# Side-chain edits in a nanobody against a heavy metal-associated domain

The target is a heavy metal-associated domain-containing protein from Microbacteriaceae.

Target sequence: MTTWTGPVNGLTCNGCVTTVTETLIGLDGVDSVDVDLAPGKTSTVTAHGTRELSDAEVGASLSAVGAFSIAH

Starting nanobody, numbered sequentially along the chain: EVQLLESGGGEVQPGGSLRLSCAASGFTISDYVMSWYRQAPGKQREWVSIILDDGDTEYAESVKGRFTISRDNAKNTLYLQMSSLRAEDTAVYYCARFDRYYSGYMFRLEMSYWGQGTLVTVKP

The two are predicted to dock like this:
């Protein structure tokens, strides 16, 4: 059910949450996206669906739409 | 009440075309993220295509170049134009609406409504 979860930098406002959720929902096999927003910190982003995503795919998709990155 | 009604399915020969329709009621279709997915007997659900709030579209790799998602806001209807159909496209096709949920600092975008489906059969 969970196809990816990880810490994401750059989520500073509700508009950023909208962008991140829509970006990941547009990936093949993603049925829902949760964001546990931590203002001023890294936020936990979880995608659910039928296809397992890699950090590389998620990171590339997020960096293409804004100043978002996977925290390590 | 929110309702989605798929139609336009049927039998078609390989290489043929069909247009599926999803008539929406109880909401304005352009305000929501909408998608098509499909399920063949005995197989897991497969995502097909999505149209976002701003009108951007994406497609599963297996249908890219052959299927087109679109909507007609005047008719409140979502479409899937299918061409170059193949036997592996045989499935029940569903349209779906995604909803946004907010609770404090927890945000969710999820598939919340879907129709009963329309069957597409591509004969070998």
């Amino acid at each position: 059910m969970t196809t990816w979860t990880g810490p994401v930098n750059g989520l500073t406002c509700n508009g950023c949450v909208t962008t991140v959720t829509e970006t990941l929902i547009g990936l093949d096999g993603v049925d829902s996206v949760d964001v546990d927003l931590a203002p001023g910190k890294t936020s936990t982003v979880t995608a659910h669906g039928t296809r397992e995503l890699s950090d590389a795919e998620v990171g590339a998709s997020l960096s293409a739409v804004g100043a978002f990155s996977i925290a390590h | 009440e929110v309702q989605l009604l798929e139609s336009g399915g049927g039998e078609v020969q390989p290489g043929g075309s069909l247009r599926l329709s999803c008539a929406a009621s109880g909401f304005t279709i352009s305000d929501y993220v909408m998608s098509w997915y499909r399920q063949a007997p005995g197989k897991q659900r497969e995502w097909v295509s999505i149209i976002l709030d701003d009108g951007d579209t994406e497609y599963a790799e297996s249908v890219k170049g052959r299927f087109t998602i679109s909507r007609d806001n005047a008719k409140n209807t979502l479409y899937l134009q299918m061409s170059s159909l193949r036997a592996e496209d045989t499935a029940v096709y569903y349209c779906a609406r995604f909803d946004r949920y907010y609770s404090g600092y927890m945000f969710r975008l999820e598939m919340s409504y879907w129709g009963q489906g329309t069957l597409v059969t591509v004969k070998p």

Every structure and outcome here is a computational prediction, and none comes from an assay.

## Step 1: L109Q

L109Q, in the binder's CDR3 loop, is far inferior to the start by the score. The leucine rests against target helix residues T21, E22 and I25, while its backbone hydrogen-bonds to that of target V33. The glutamine variant has no reliable bound structure, so we can only infer that an amide is too polar for this spot.

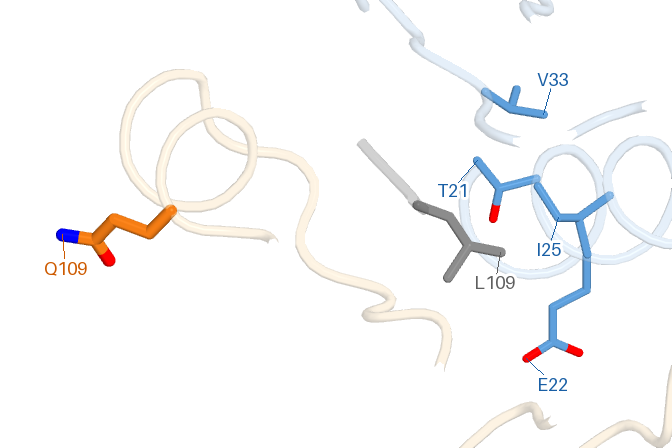
L109Q overlaid on the earlier pose, with the old side chain gray, the new one orange, and target T21, E22, I25 and V33 blue. Each close-up shows one of several predicted models, with close polar atoms joined by dashes; some don't hold up in repeat predictions, and the text doesn't count them.

## Step 2: R108N

The predicted effect of R108N, next door in CDR3, is strongly negative. Arginine lies against D34 on a target strand and forms a salt bridge with it. With asparagine, the binder cannot be placed with confidence, plausibly because both reach and positive charge are gone.

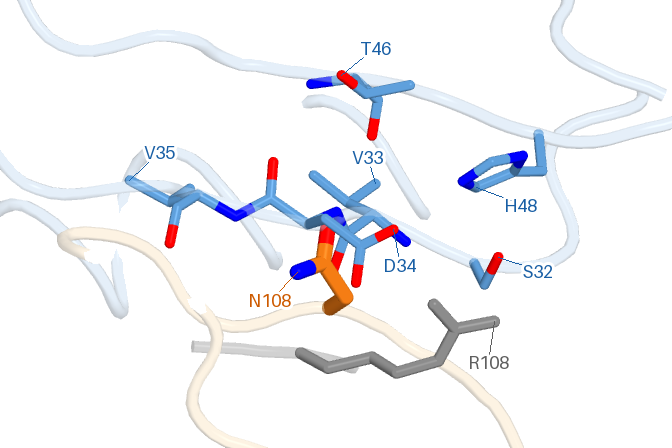
R108N overlaid on the earlier pose, near target S32, V33, D34 and V35.

## Step 3: F107L

F107L, also in CDR3, is far inferior by the score, so the start remains the best design so far. The phenylalanine contacts target N14, V17 and L37, and its backbone pairs with target V35. No dependable pose emerges for leucine, which suggests that hydrophobicity alone cannot replace the ring.

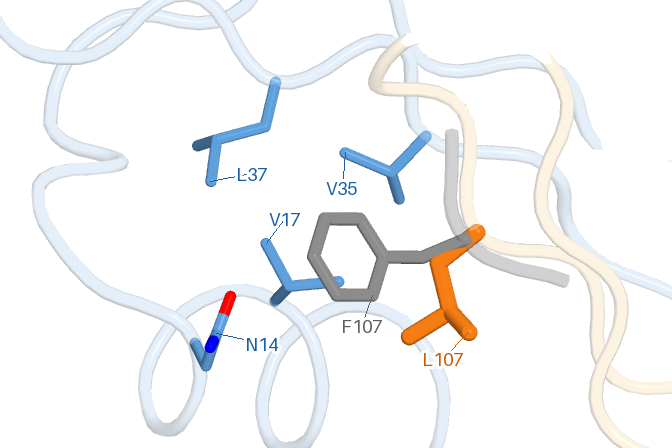
F107L with target N14, V17, V35 and L37.

## Step 4: E58R

E58R, in CDR2, is superior by the score and is carried forward. The glutamate has no lasting contact with the target, and the arginine only grazes target E22 and T23. Such light contact explains little, though replacing a negative charge with a positive one may suit this acidic surface.

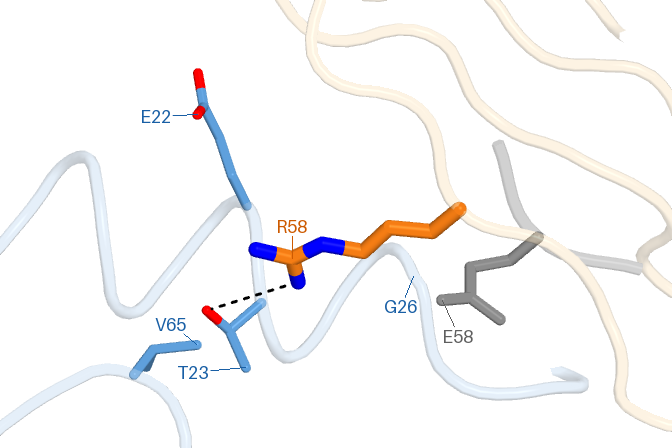
E58R with target E22, T23, G26 and V65.

## Step 5: R108H

Against the best design so far, R108H has a negative predicted effect. Histidine still touches target D34, but a hydrogen bond replaces the salt bridge. Since histidine is mostly uncharged at neutral pH, this result and the asparagine both point to a preference for a long, positive side chain.

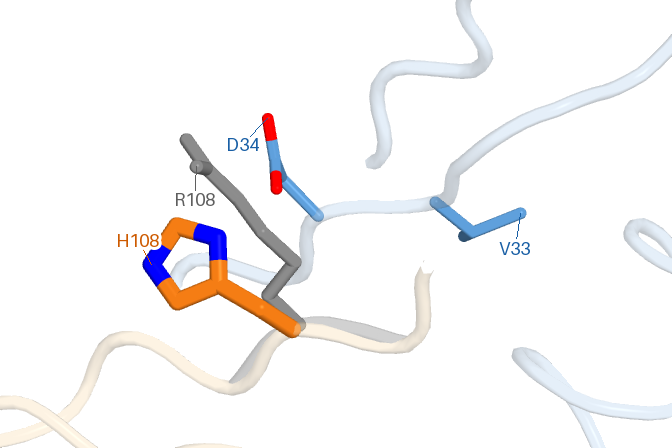
R108H with target V33 and D34.

## Step 6: L109Y

L109Y is inferior by the score. Tyrosine keeps the leucine's contacts with target T21, E22, I25 and V33, and the losses appear elsewhere. Binder L52 leaves target E22, binder R100 loses its hydrogen bond to target T21, and binder M111 loses its backbone bond to target D31. Accommodating the hydroxyl-bearing ring may disturb its neighbours.

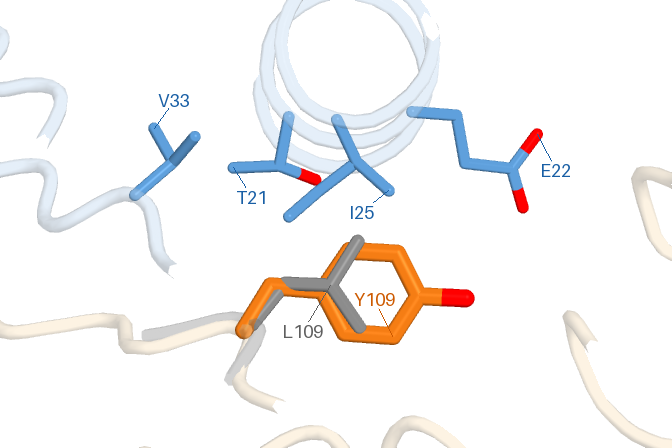
L109Y with target T21, E22, I25 and V33.

## Step 7: F107S

For F107S, the predicted effect is negative. Serine preserves the backbone bond to target V35 but gives up the packing against target N14, V17 and L37. Binder M106 gains contact with target D34, apparently too little to make up for the missing ring.

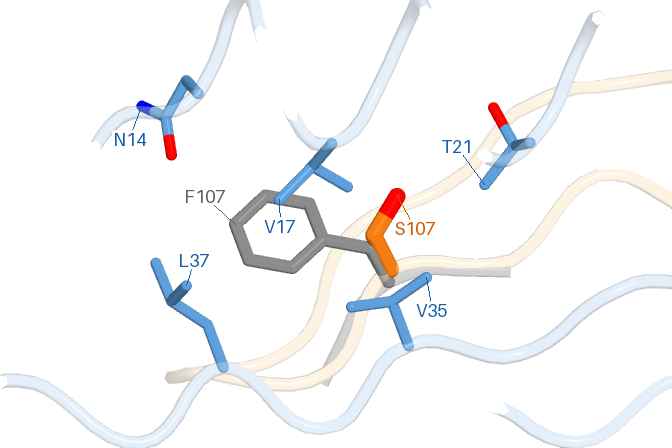
F107S with target N14, V17, T21, V35 and L37.

## Step 8: M111A

M111A, in CDR3, has a positive predicted effect and joins E58R in the best design so far. The methionine's backbone bonds to that of target D31, whereas alanine hardly meets that residue.

The surrounding contacts rearrange. Binder Y37 gains a hydrogen bond to target D31, binder R58 settles against target G26, and binder E61 gains a backbone hydrogen bond with target D28. Meanwhile binder R45 loses its salt bridge to target D31, and binder W47 leaves target G26. The smaller side chain may let the nanobody's framework seat more favorably.

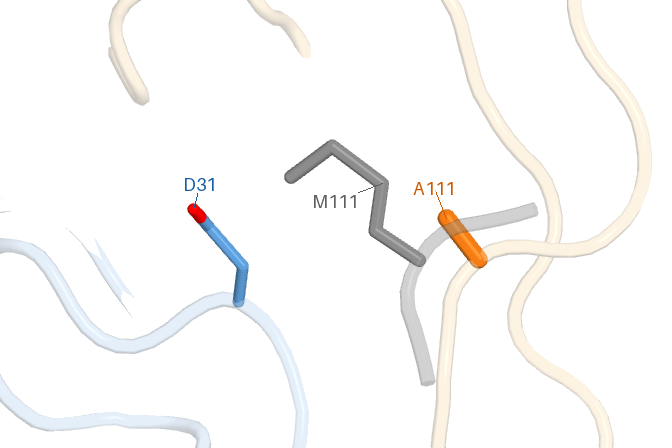
M111A with target D31.

## Step 9: L52N

By the score, the CDR2 edit L52N is inferior. Leucine only brushes target E22 and I25, while asparagine hydrogen-bonds to E22. Binder W47 returns to target G26, but the bonds just gained by binder Y37 and E61 disappear. The new local bond seems not to repay those distant losses.

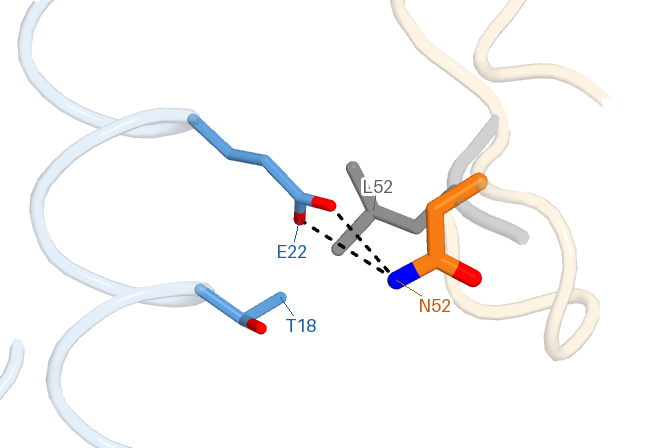
L52N, with the old binder overlaid on the new pose, near target T18 and E22.

## Step 10: R100A

The predicted effect of R100A, in CDR3, is negative. Arginine lies along target T18 and E22, hydrogen-bonds to target T21 and forms a salt bridge with E22. Alanine makes no steady contact, and losing that hold on the helix is the likely cost. Binder F107 also trades target L37 for T21.

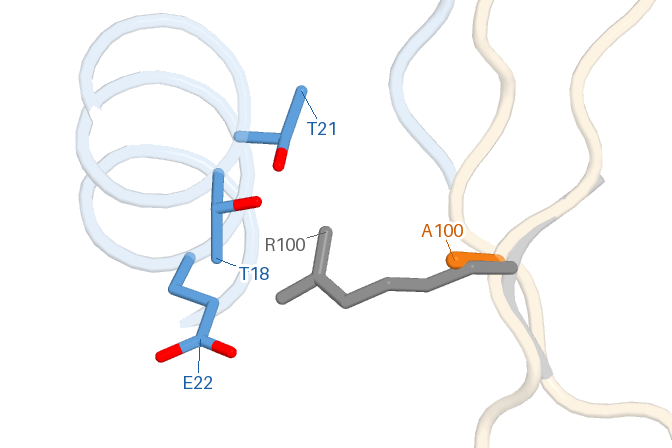
R100A with target T18, T21 and E22.

## Step 11: L109F

L109F is about level by the score and is not kept. Phenylalanine reproduces the leucine's packing against target T21, E22 and I25 and its backbone bond to target V33. Binder W47 loses contact with target L27, and binder R100 packs less closely against target E22. Taken with glutamine and tyrosine, this suggests that the site tolerates bulk more readily than polarity.

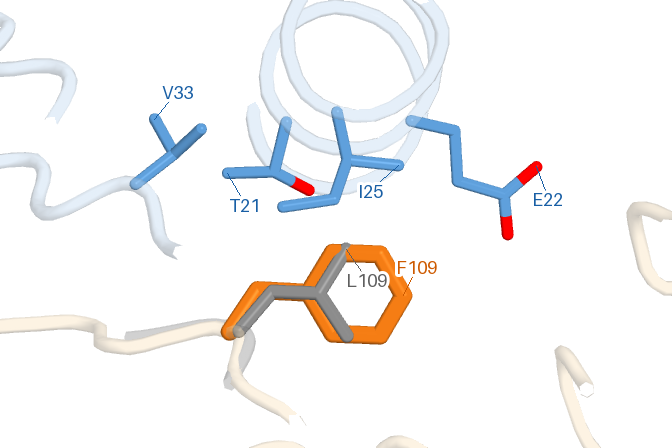
L109F with target T21, E22, I25 and V33.

## Step 12: R100H

R100H is superior by the score and is carried forward with E58R/M111A. Histidine stays against target T18 and E22. A hydrogen bond to E22 replaces the arginine's salt bridge and its bond to target T21. Set beside alanine, this implies that contact with the helix matters more here than charge, although the contacts do not show why histidine outranks arginine.

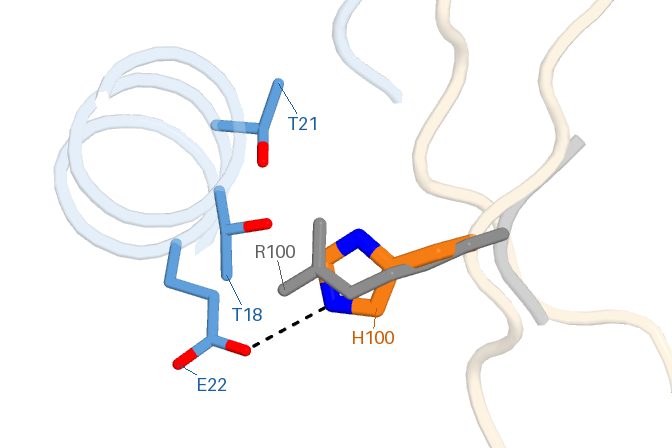
R100H with target T18, T21 and E22.

## Step 13: F107M

F107M has a negative predicted effect. Methionine retains target V17 and the backbone bond to target V35, but loses target N14 and L37. Binder H100 also shifts, leaving target T18 and moving its hydrogen bond from target E22 to T21. A flexible chain appears to cover this patch less well than a broad ring.

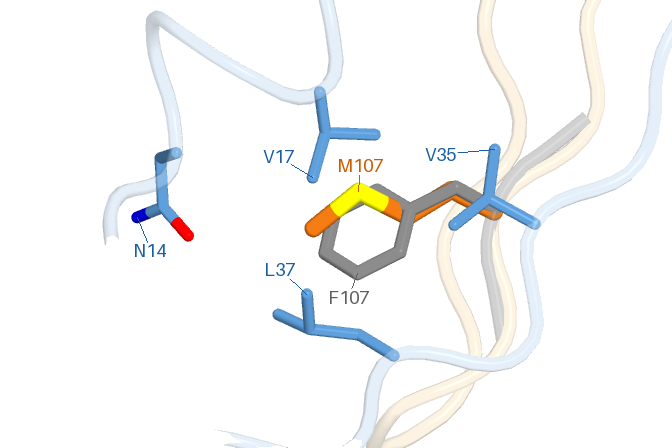
F107M with target N14, V17, V35 and L37.

## Step 14: F107N

F107N is far inferior by the score. Where phenylalanine spans target N14, V17 and L37, asparagine yields no trustworthy pose. Every replacement tried here lacks the aromatic ring and ranks lower, though the contacts do not explain why serine costs less than leucine or asparagine.

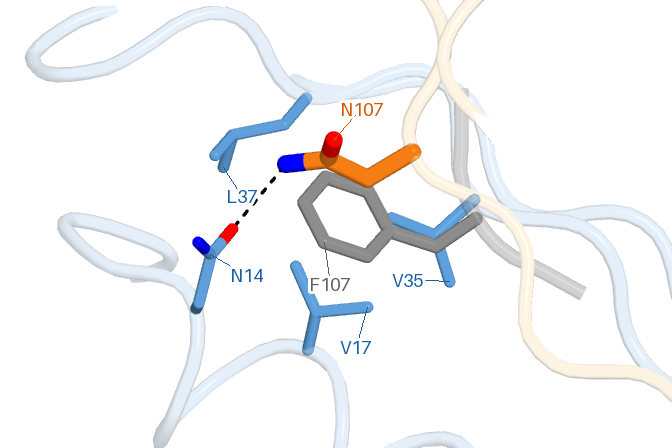
F107N with target N14, V17, V35 and L37.

## Step 15: F98L

The predicted effect of F98L, in CDR3, is strongly negative. Both side chains touch target I25, but the wider interface changes. Binder Y37 loses its packing and hydrogen bond with target D31, binder V33 leaves target E22, and binder E46 comes near the similarly charged target D28.

The salt bridge from binder R45 to target D31 returns, as does the contact of binder W47 with target G26, without rescuing the design. The ring may help set how the framework meets the target.

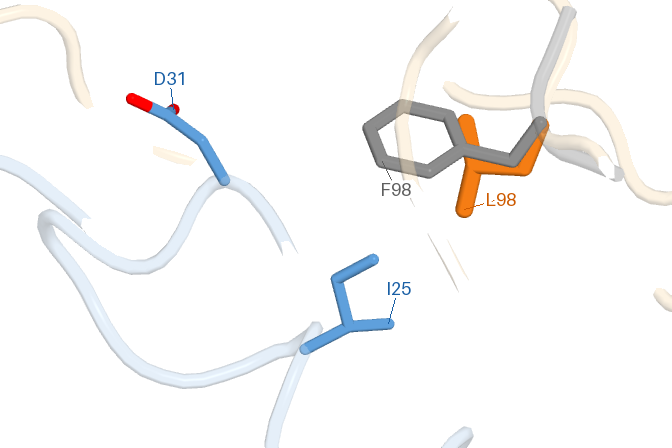
F98L with target I25 and D31.

## Step 16: Y105G

Y105G, in CDR3, has a roughly neutral predicted effect and is not kept. Tyrosine rests on target L37 and P39 and shares a backbone bond with L37, whereas glycine only skims target V35 and D36. Binder M106 gains contact with target D34 and V35, which may offset the loss.

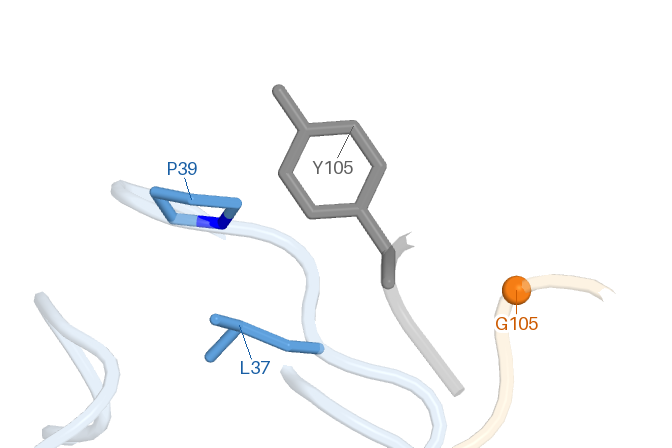
Y105G with target L37 and P39.

## The resulting design

The best design overall is E58R/R100H/M111A. It is far superior to the start by the score, and its interface is predicted with confidence.

Final sequence: EVQLLESGGGEVQPGGSLRLSCAASGFTISDYVMSWYRQAPGKQREWVSIILDDGDTRYAESVKGRFTISRDNAKNTLYLQMSSLRAEDTAVYYCARFDHYYSGYMFRLEASYWGQGTLVTVKP

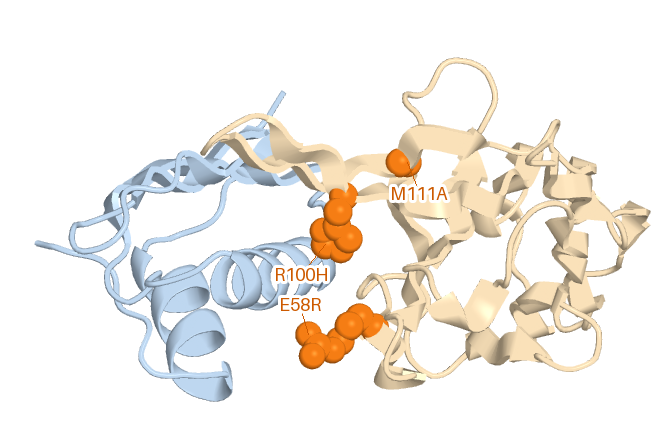
The final complex, with the target pale blue, the binder pale orange and the side chains that differ from the start as orange spheres.

## What this target wants from a binder

The predictions favor a CDR3 whose backbone pairs with target V33, V35 and L37, with binder positions 107 to 109 at the core of the interface. They favor phenylalanine at 107 over every smaller residue tried, arginine at 108 opposite target D34, and nonpolar leucine or phenylalanine at 109 against the helix. Binder position 98 also prefers phenylalanine to leucine beside target I25.

Around that core, the binder is predicted to do best with histidine at 100 facing target T18 and E22, arginine at 58 near target G26, and a small alanine at 111. The tyrosine at 105 appears dispensable despite its contacts.

The predictions argue against polar groups at 109, shorter neutral residues at 108, losing the ring at 98 or 107, and trimming 100 to alanine. They also disfavor gaining a local hydrogen bond, as with asparagine at 52, when framework bonds to target D28 and D31 are lost along the way.